The target is a helix-turn-helix protein from Micromonosporaceae, possibly one domain of it: MDSTAITSAEDAPVPASVWTVERIRALGAVTDVATVGEIFGLSRNSAYELARGNRLPVPVLRIGSRYRVSVAAILTALGVPTEHPAPPPPAT

The starting nanobody, numbered sequentially along its chain, is: EVQLLESGGGEVQPGGSLRLSCAASGFTFALYIMSWYRQAPGKQREWVSVINVLGITNYAESVKGRFTISRDNAKNTLYLQMSSLRAEDTAVYYCAKTSLLPGGGKYIHWGQGTLVTVKP

This is the structural model for those sequences.
Amino acid sequence: MDSTAITSAEDAPVPASVWTVERIRALGAVTDVATVGEIFGLSRNSAYELARGNRLPVPVLRIGSRYRVSVAAILTALGVPTEHPAPPPPAT
Amino acid sequence: EVQLLESGGGEVQPGGSLRLSCAASGFTFALYIMSWYRQAPGKQREWVSVINVLGITNYAESVKGRFTISRDNAKNTLYLQMSSLRAEDTAVYYCAKTSLLPGGGKYIHWGQGTLVTVKP
Repeated sequence: MDSTAITSAEDAPVPASVWTVERIRALGAVTDVATVGEIFGLSRNSAYELARGNRLPVPVLRIGSRYRVSVAAILTALGVPTEHPAPPPPAT
Repeated sequence: EVQLLESGGGEVQPGGSLRLSCAASGFTFALYIMSWYRQAPGKQREWVSVINVLGITNYAESVKGRFTISRDNAKNTLYLQMSSLRAEDTAVYYCAKTSLLPGGGKYIHWGQGTLVTVKP
């Protein structure tokens, strides 16, 4: 069966999915490094390599052998919404 | 090691144009929000413009319509095209990379700056 689910994968690279801001928000509170890779346009292997070296643009939590990434951090790292940095809090 | 090196500053008459460049290295440039800031003599450093990972831009109100930020991810270079320059645009301009810290804070890596002087 089959389907050719992945039609043309061998003919030309086609994105497996399109990540909109709304789809990213729908992930919930946390997601994994593979999903971060898809969002930032990295291969799975590159995403995990950068995660191990702490070179992803988002903080990565390690819980046992698994990586977890905050979805809020992903939106911030993408710059969504695209605003200037907030001013520092008033000095006390 | 993150390095940001600005260039393209100089002296210009009011109404003139300049294009600033920022050569970036030491990180995967395409993955990060990039910004321009400026600091006029005797004033605090202020935000000028930002371009996000998706290529969407925003500007301080004082420069909207006159400045254009862009990035070339293949060359690891950030640009600021400045037009209709005014005396109040005189400042040192800084390229900036925003990093997220664990716990939600932000850290900005700064370049060395390039001076833009708009003659009165």

All structures and outcomes here are computed predictions, not measurements of binding.

## Design 1: positions 33 and 102

Q: What happens when the nanobody takes Ile33Val in its CDR1 loop and Pro102Asn in CDR3?

A: It ranks worse than the start. Ile33 lies against the target's Ala77, Leu78 and Gly79, while Pro102 only grazes target Pro59. The variant has no reliable bound structure. Shorter valine may weaken the packing, or losing proline may loosen the loop, but the two effects cannot be separated.

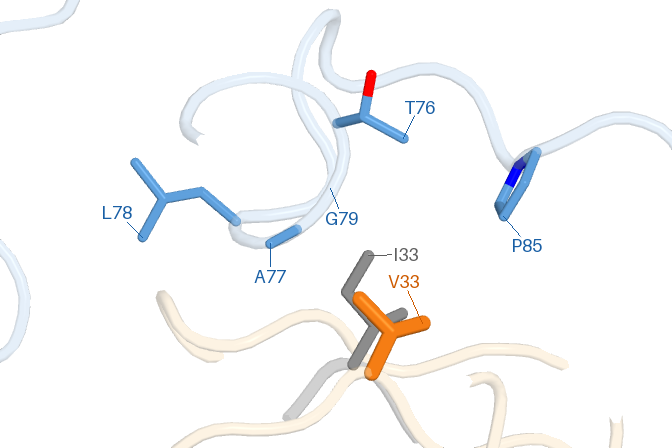
Ile33Val near target Ala77, Leu78 and Gly79, with the old side chain gray, the new one orange and target residues blue. Here and below, any dashes link polar atoms that lie close in one sampled model; only those that persist from model to model count as bonds in the text.

## Design 2: position 28

Q: How does Thr28Ile in CDR1 fare?

A: The replacement is predicted to be neutral and is not kept. Threonine makes no consistent contact, whereas isoleucine reaches target Leu50. Meanwhile, the nanobody's Trp47 loses its packing against target His84, which may offset the new hydrophobic contact.

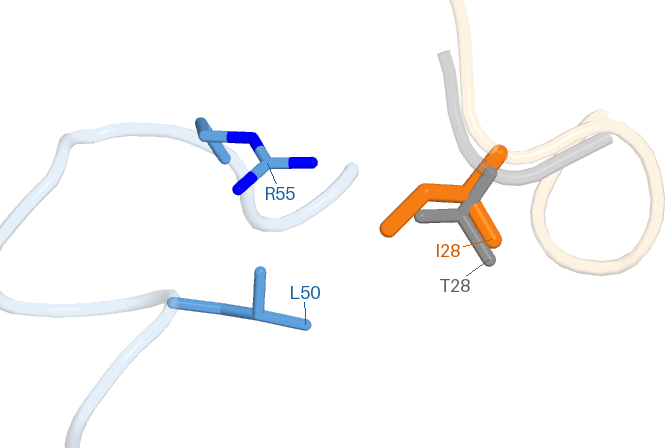
Thr28Ile with target Leu50 and Arg55.

## Design 3: position 101

Q: Leu101Asp puts a negative charge in CDR3. What is the effect?

A: The design ranks about the same, so the start remains the best design so far. Leucine and aspartate both just brush target Pro59, suggesting that the interface asks little of this side chain.

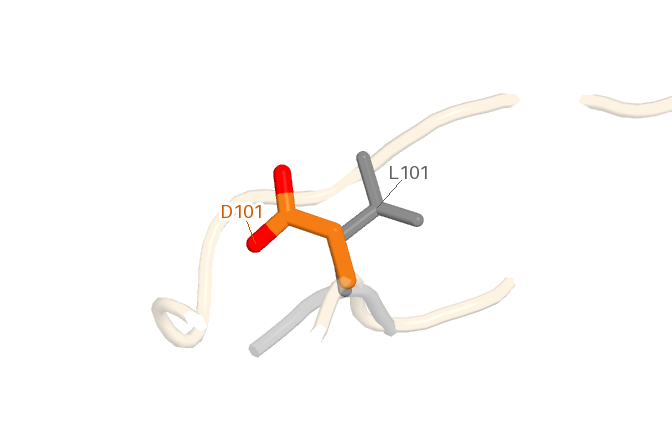
Leu101Asp, with no target residue close enough to draw.

## Design 4: positions 31 and 53

Q: What comes of pairing Leu31Gln in CDR1 with Val53Leu in CDR2?

A: This design is predicted to bind far worse. Leu31 sits against the target's Phe40, Leu42 and Pro57. Val53 meets target Phe40 and Leu78, and its backbone hydrogen-bonds to that of Leu78. The variant cannot be placed with confidence. Polar glutamine may suit this greasy patch poorly, and the longer leucine may crowd the backbone pairing.

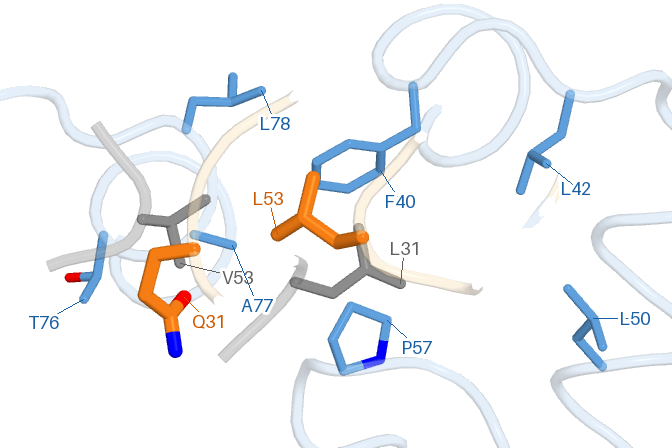
Leu31Gln and Val53Leu among target Phe40, Leu42, Pro57 and Leu78.

## Design 5: positions 32 and 54

Q: How do Tyr32Asn in CDR1 and Leu54Tyr in CDR2 do together?

A: The predicted effect is strongly negative. Tyr32 rests on target Pro57, while Leu54 only skims target Leu78 and Val80. No dependable complex emerges for the variant. Aromatic rings pack well against proline, so losing one could be costly, although the added bulk at 54 could also contribute.

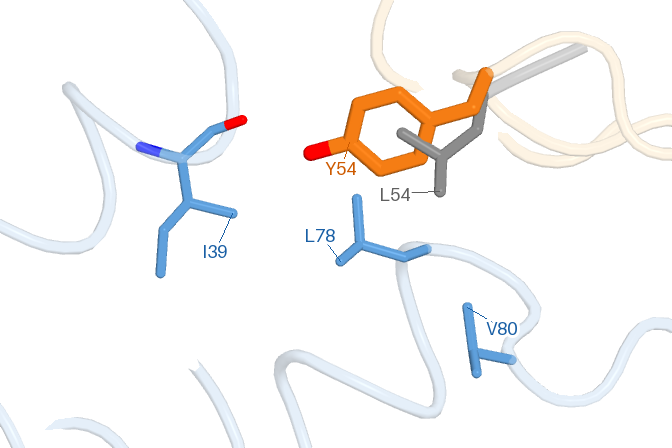
Leu54Tyr laid onto the earlier design's pose, near target Ile39, Leu78 and Val80.

## Design 6: positions 32 and 100

Q: What about Tyr32Thr in CDR1 with Leu100Lys in CDR3?

A: The pair ranks far worse. In the start, Tyr32 covers target Pro57, and Leu100 nestles against target Pro59, Ala73 and Thr76. The variant's contacts are uncertain. Threonine offers less packing surface, and lysine brings a charge to a largely nonpolar site, so either could be responsible.

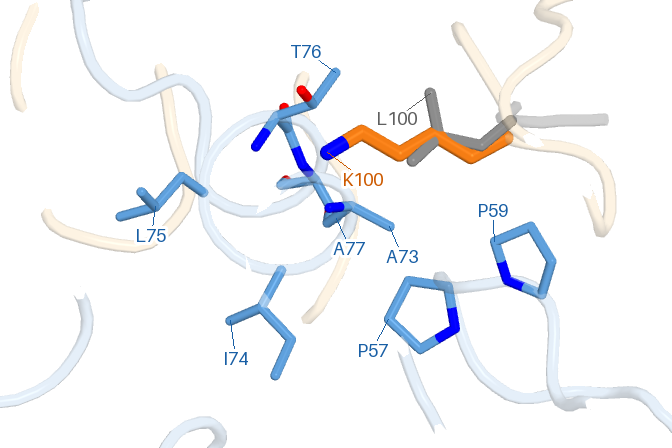
Leu100Lys overlaid on the earlier pose, with target Pro59, Ala73 and Thr76.

## Design 7: position 31

Q: Leu31Phe adds an aromatic ring to CDR1. How does it rank?

A: It ranks far worse than the start. Leucine fits against target Phe40, Leu42 and Pro57, but the phenylalanine variant finds no convincing placement. Both residues are hydrophobic, which suggests that this patch also selects for size and shape.

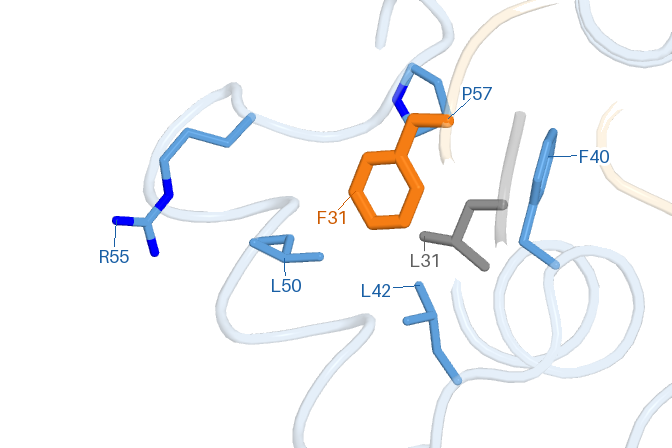
Leu31Phe beside target Phe40, Leu42 and Pro57.

## Design 8: position 56

Q: What does Ile56Arg do in CDR2?

A: It is predicted to be beneficial, and this becomes the best design so far. Both side chains make only glancing contact with target Thr82, so the contacts do not explain the gain. A charged residue may simply suit the wet edge of the interface better than a hydrophobic one. Arg56 is carried forward.

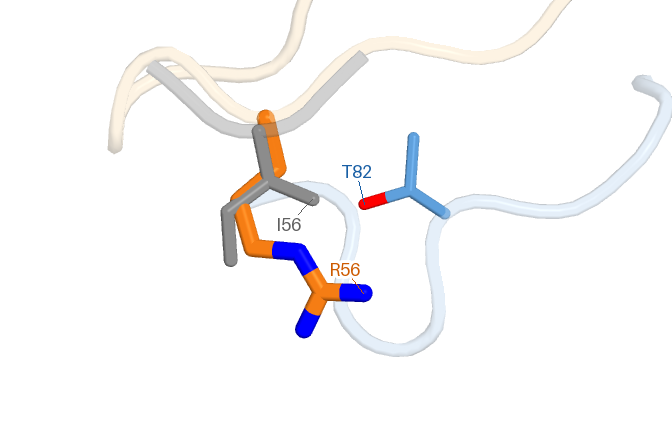
Ile56Arg next to target Thr82.

## Design 9: position 31

Q: With Arg56 in place, what is the effect of Leu31Trp in CDR1?

A: The nanobody is predicted to bind far worse. Leucine's packing against target Phe40, Leu42 and Pro57 gives way to an uncertain arrangement. Tryptophan is larger still than phenylalanine, and together the two results suggest too little room for an aromatic ring.

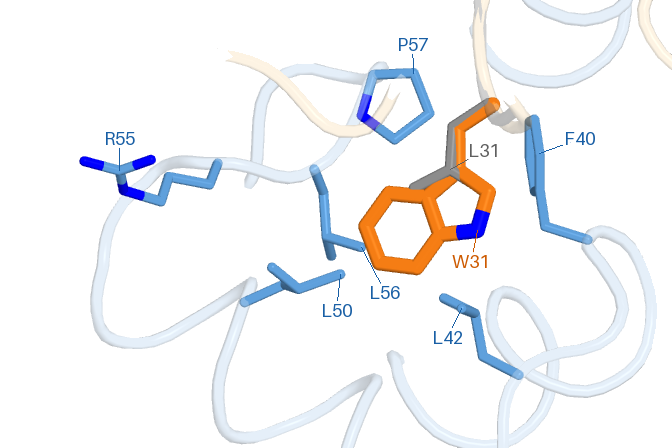
Leu31Trp placed on the earlier pose, among target Phe40, Leu42 and Pro57.

## Design 10: positions 32 and 106

Q: How does the combination of Tyr32Val in CDR1 and Lys106Ser in CDR3 fare?

A: It is predicted to be strongly deleterious. In the best design so far, Tyr32 both rests on target Pro57 and hydrogen-bonds to the backbone of target Arg55, while Lys106 just reaches target Thr76. The variant yields no trustworthy complex. Valine lacks tyrosine's ring and hydroxyl, a plausible cause, though Lys106Ser may share the blame.

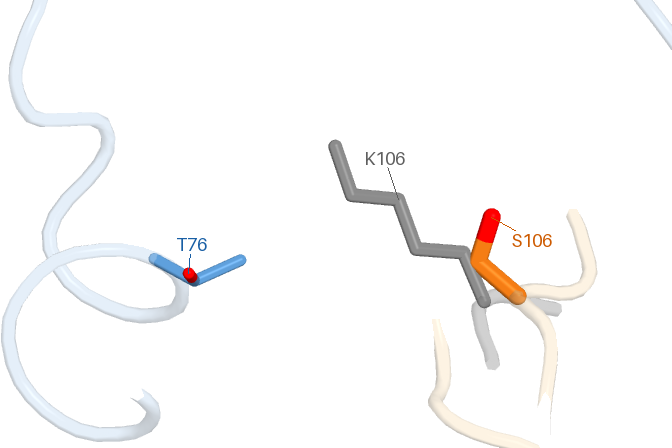
Lys106Ser overlaid on the earlier pose, near target Thr76.

## Design 11: position 56

Q: Arg56Leu trades a charge in CDR2 for a hydrophobic side chain. What follows?

A: The predicted effect is negative, so Arg56 stays. Its light touch on target Thr82 disappears with leucine, and new packing between nanobody Leu54 and target Leu78 does not compensate. Arginine outranks both isoleucine and leucine, consistent with a preference for polarity here.

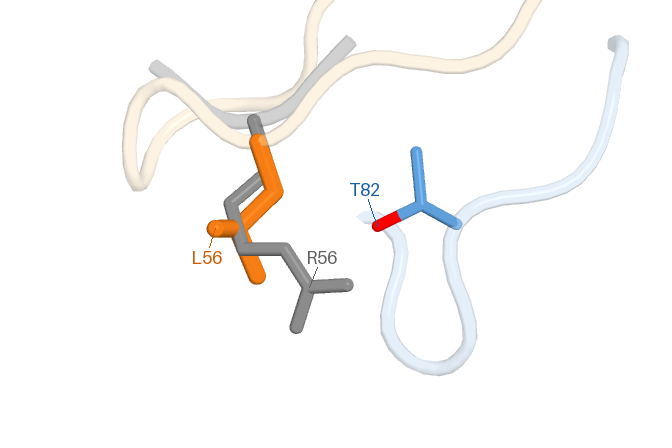
Arg56Leu next to target Thr82.

## Design 12: position 32

Q: What does Tyr32Leu in CDR1 do by itself?

A: The design ranks far worse. Tyrosine engages target Pro57 and the Arg55 backbone, whereas the leucine variant has no well-defined position on the target. This lone replacement shows that Tyr32 matters to the prediction. Hydrophobicity appears insufficient, although the roles of ring and hydroxyl are not separated.

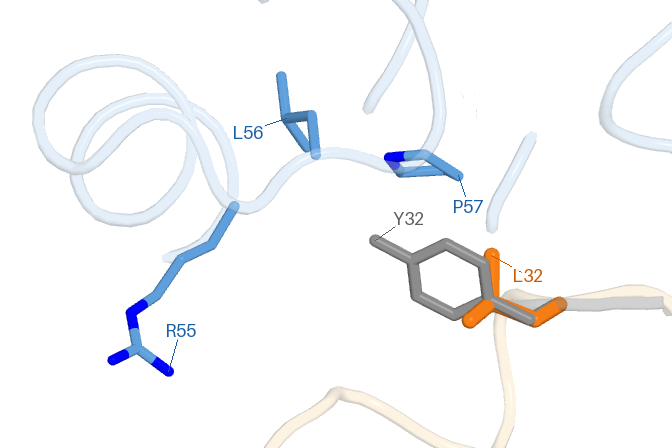
Tyr32Leu laid onto the earlier pose, with target Arg55, Leu56 and Pro57.

## Design 13: position 33

Q: How does the nanobody respond to Ile33Gly in CDR1?

A: It is predicted to bind much worse. Isoleucine covers target Ala77, Leu78 and Gly79, and with glycine the complex cannot be reliably modelled. Lost packing is a likely reason, perhaps with added loop flexibility. The decline in design 1, which includes valine here, fits that reading.

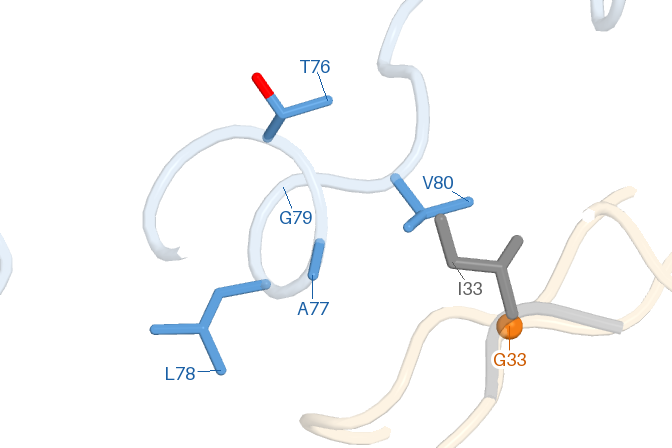
Ile33Gly facing target Ala77, Leu78 and Gly79.

## Design 14: position 102

Q: What is the outcome of Pro102Ser in CDR3?

A: The predicted effect is large and negative. Pro102 hardly meets target Pro59, so direct contact does not explain why the serine variant lacks a clear binding mode. Proline restricts the backbone and may hold the loop in a shape that presents the nanobody's Leu100. That could also apply to Pro102Asn in design 1.

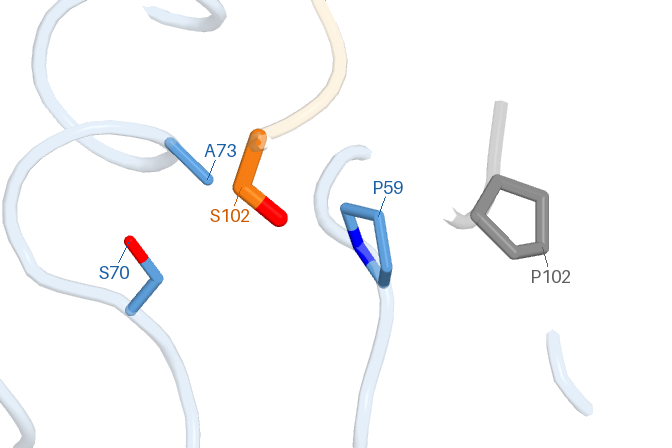
Pro102Ser placed on the earlier pose, near target Pro59, Ser70 and Ala73.

## Design 15: positions 28 and 108

Q: What happens when Thr28Ile in CDR1 joins Ile108Leu in CDR3?

A: Together they are predicted to be strongly deleterious. Thr28 only brushes target Leu50, Ile108 has no lasting contact, and the variant's placement is uncertain, so the contacts offer no explanation. Thr28Ile is neutral in design 2, but that design lacks Arg56, so Ile108Leu cannot be singled out.

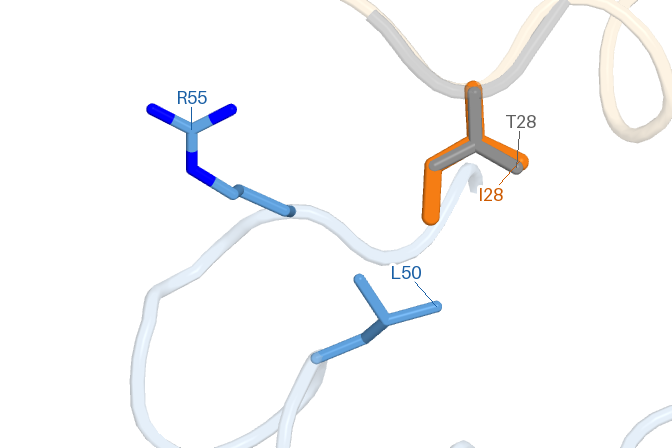
Thr28Ile overlaid on the earlier pose, with target Leu50 and Arg55.

## Design 16: positions 26 and 100

Q: How do Gly26Ala in CDR1 and Leu100Lys in CDR3 rank as a pair?

A: They rank far worse. Gly26 grazes target Arg55, while Leu100 sits against target Pro59, Ala73, Thr76 and Ala77. No reliable contacts can be assigned to the variant. Both designs with Lys100 fall sharply, as expected if burying a charge is costly, but each carries another replacement.

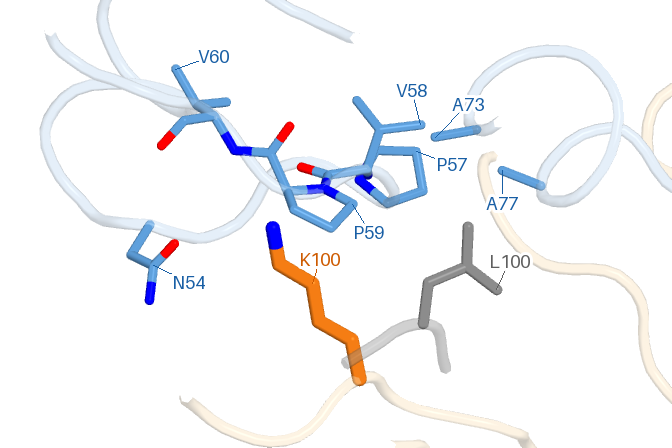
Leu100Lys laid onto the earlier pose, among target Pro57, Pro59, Ala73 and Ala77.

## Design 17: positions 101 and 108

Q: What comes of combining Leu101Asp and Ile108Leu, both in CDR3?

A: The design is predicted to bind far better and becomes the best design so far, with both replacements kept. Asp101, like leucine before it, merely skims target Pro59. Leu108 packs against target Pro85, where isoleucine makes no consistent contact, and the nanobody's Lys106 settles onto target Thr76.

Leucine's different branching may help it reach the proline ring, but the credit belongs to the pair. Leu101Asp is neutral in the starting nanobody, and Ile108Leu alongside Thr28Ile ranks far worse, so context appears to matter.

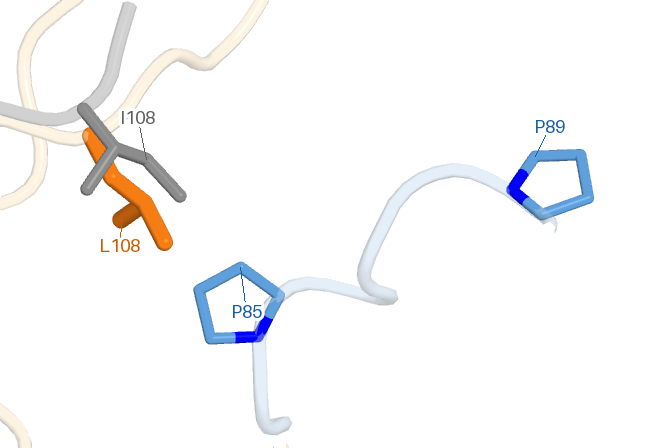
Ile108Leu with target Pro85 and Pro89.

## Design 18: position 100

Q: What does Leu100Phe do in this revised CDR3?

A: Its predicted effect is strongly negative, and it is not kept. Leucine fits against target Pro59, Ala73, Thr76 and Ala77, while phenylalanine leaves the binding mode unresolved. A rigid ring may be too bulky against this helix. Taken with the lysine designs, this suggests a need for moderate size as well as nonpolar character.

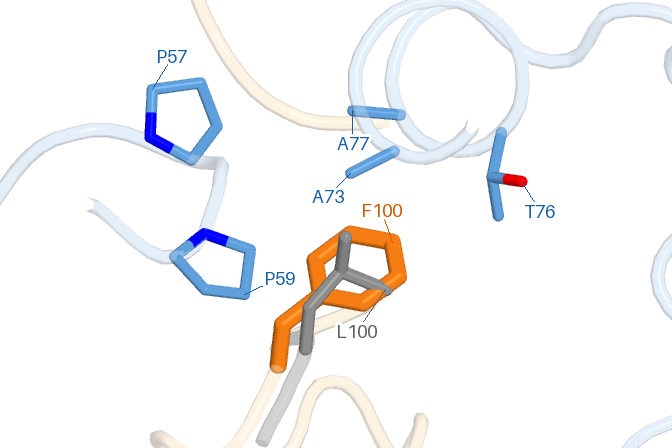
Leu100Phe beside target Pro59, Ala73, Thr76 and Ala77.

## What this target wants

The best design overall carries Ile56Arg, Leu101Asp and Ile108Leu: EVQLLESGGGEVQPGGSLRLSCAASGFTFALYIMSWYRQAPGKQREWVSVINVLGRTNYAESVKGRFTISRDNAKNTLYLQMSSLRAEDTAVYYCAKTSLDPGGGKYLHWGQGTLVTVKP

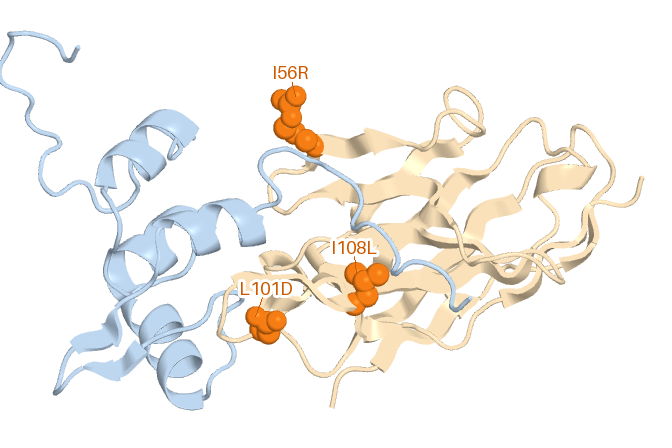
The final complex, with the target pale blue, the nanobody pale orange and the side chains that differ from the start as orange spheres.

This design ranks far better than the start, and its predicted interface is moderately confident.

The predictions favor a core of medium-sized aliphatic side chains. The nanobody's Leu31 meets target Phe40, Leu42 and Pro57, its Ile33 covers target Ala77 through Gly79, and its Leu100 fits between target Pro59 and the helix bearing Ala73, Thr76 and Ala77. Position 32 favors tyrosine, which offers packing for target Pro57 and a hydrogen bond for the Arg55 backbone.

In CDR2, Val53 packs against target Phe40 and Leu78 and pairs with the Leu78 backbone. The nanobody's Asn52 hydrogen-bonds to target Leu78, Gly79 and Thr82, and its Asn58 to the Thr82 backbone, while framework Tyr37 and Trp47 meet target Pro85 and His84, respectively. These roles rest on the modelled structure, since no design isolates them.

Around that core, the predictions favor arginine at 56, proline at 102, and Asp101 together with Leu108. They disfavor aromatic rings at 31 and 100, leucine at 32, glycine at 33 and serine at 102. Less certainly, because the evidence comes from paired replacements, they also argue against polar or charged side chains at 31 and 100.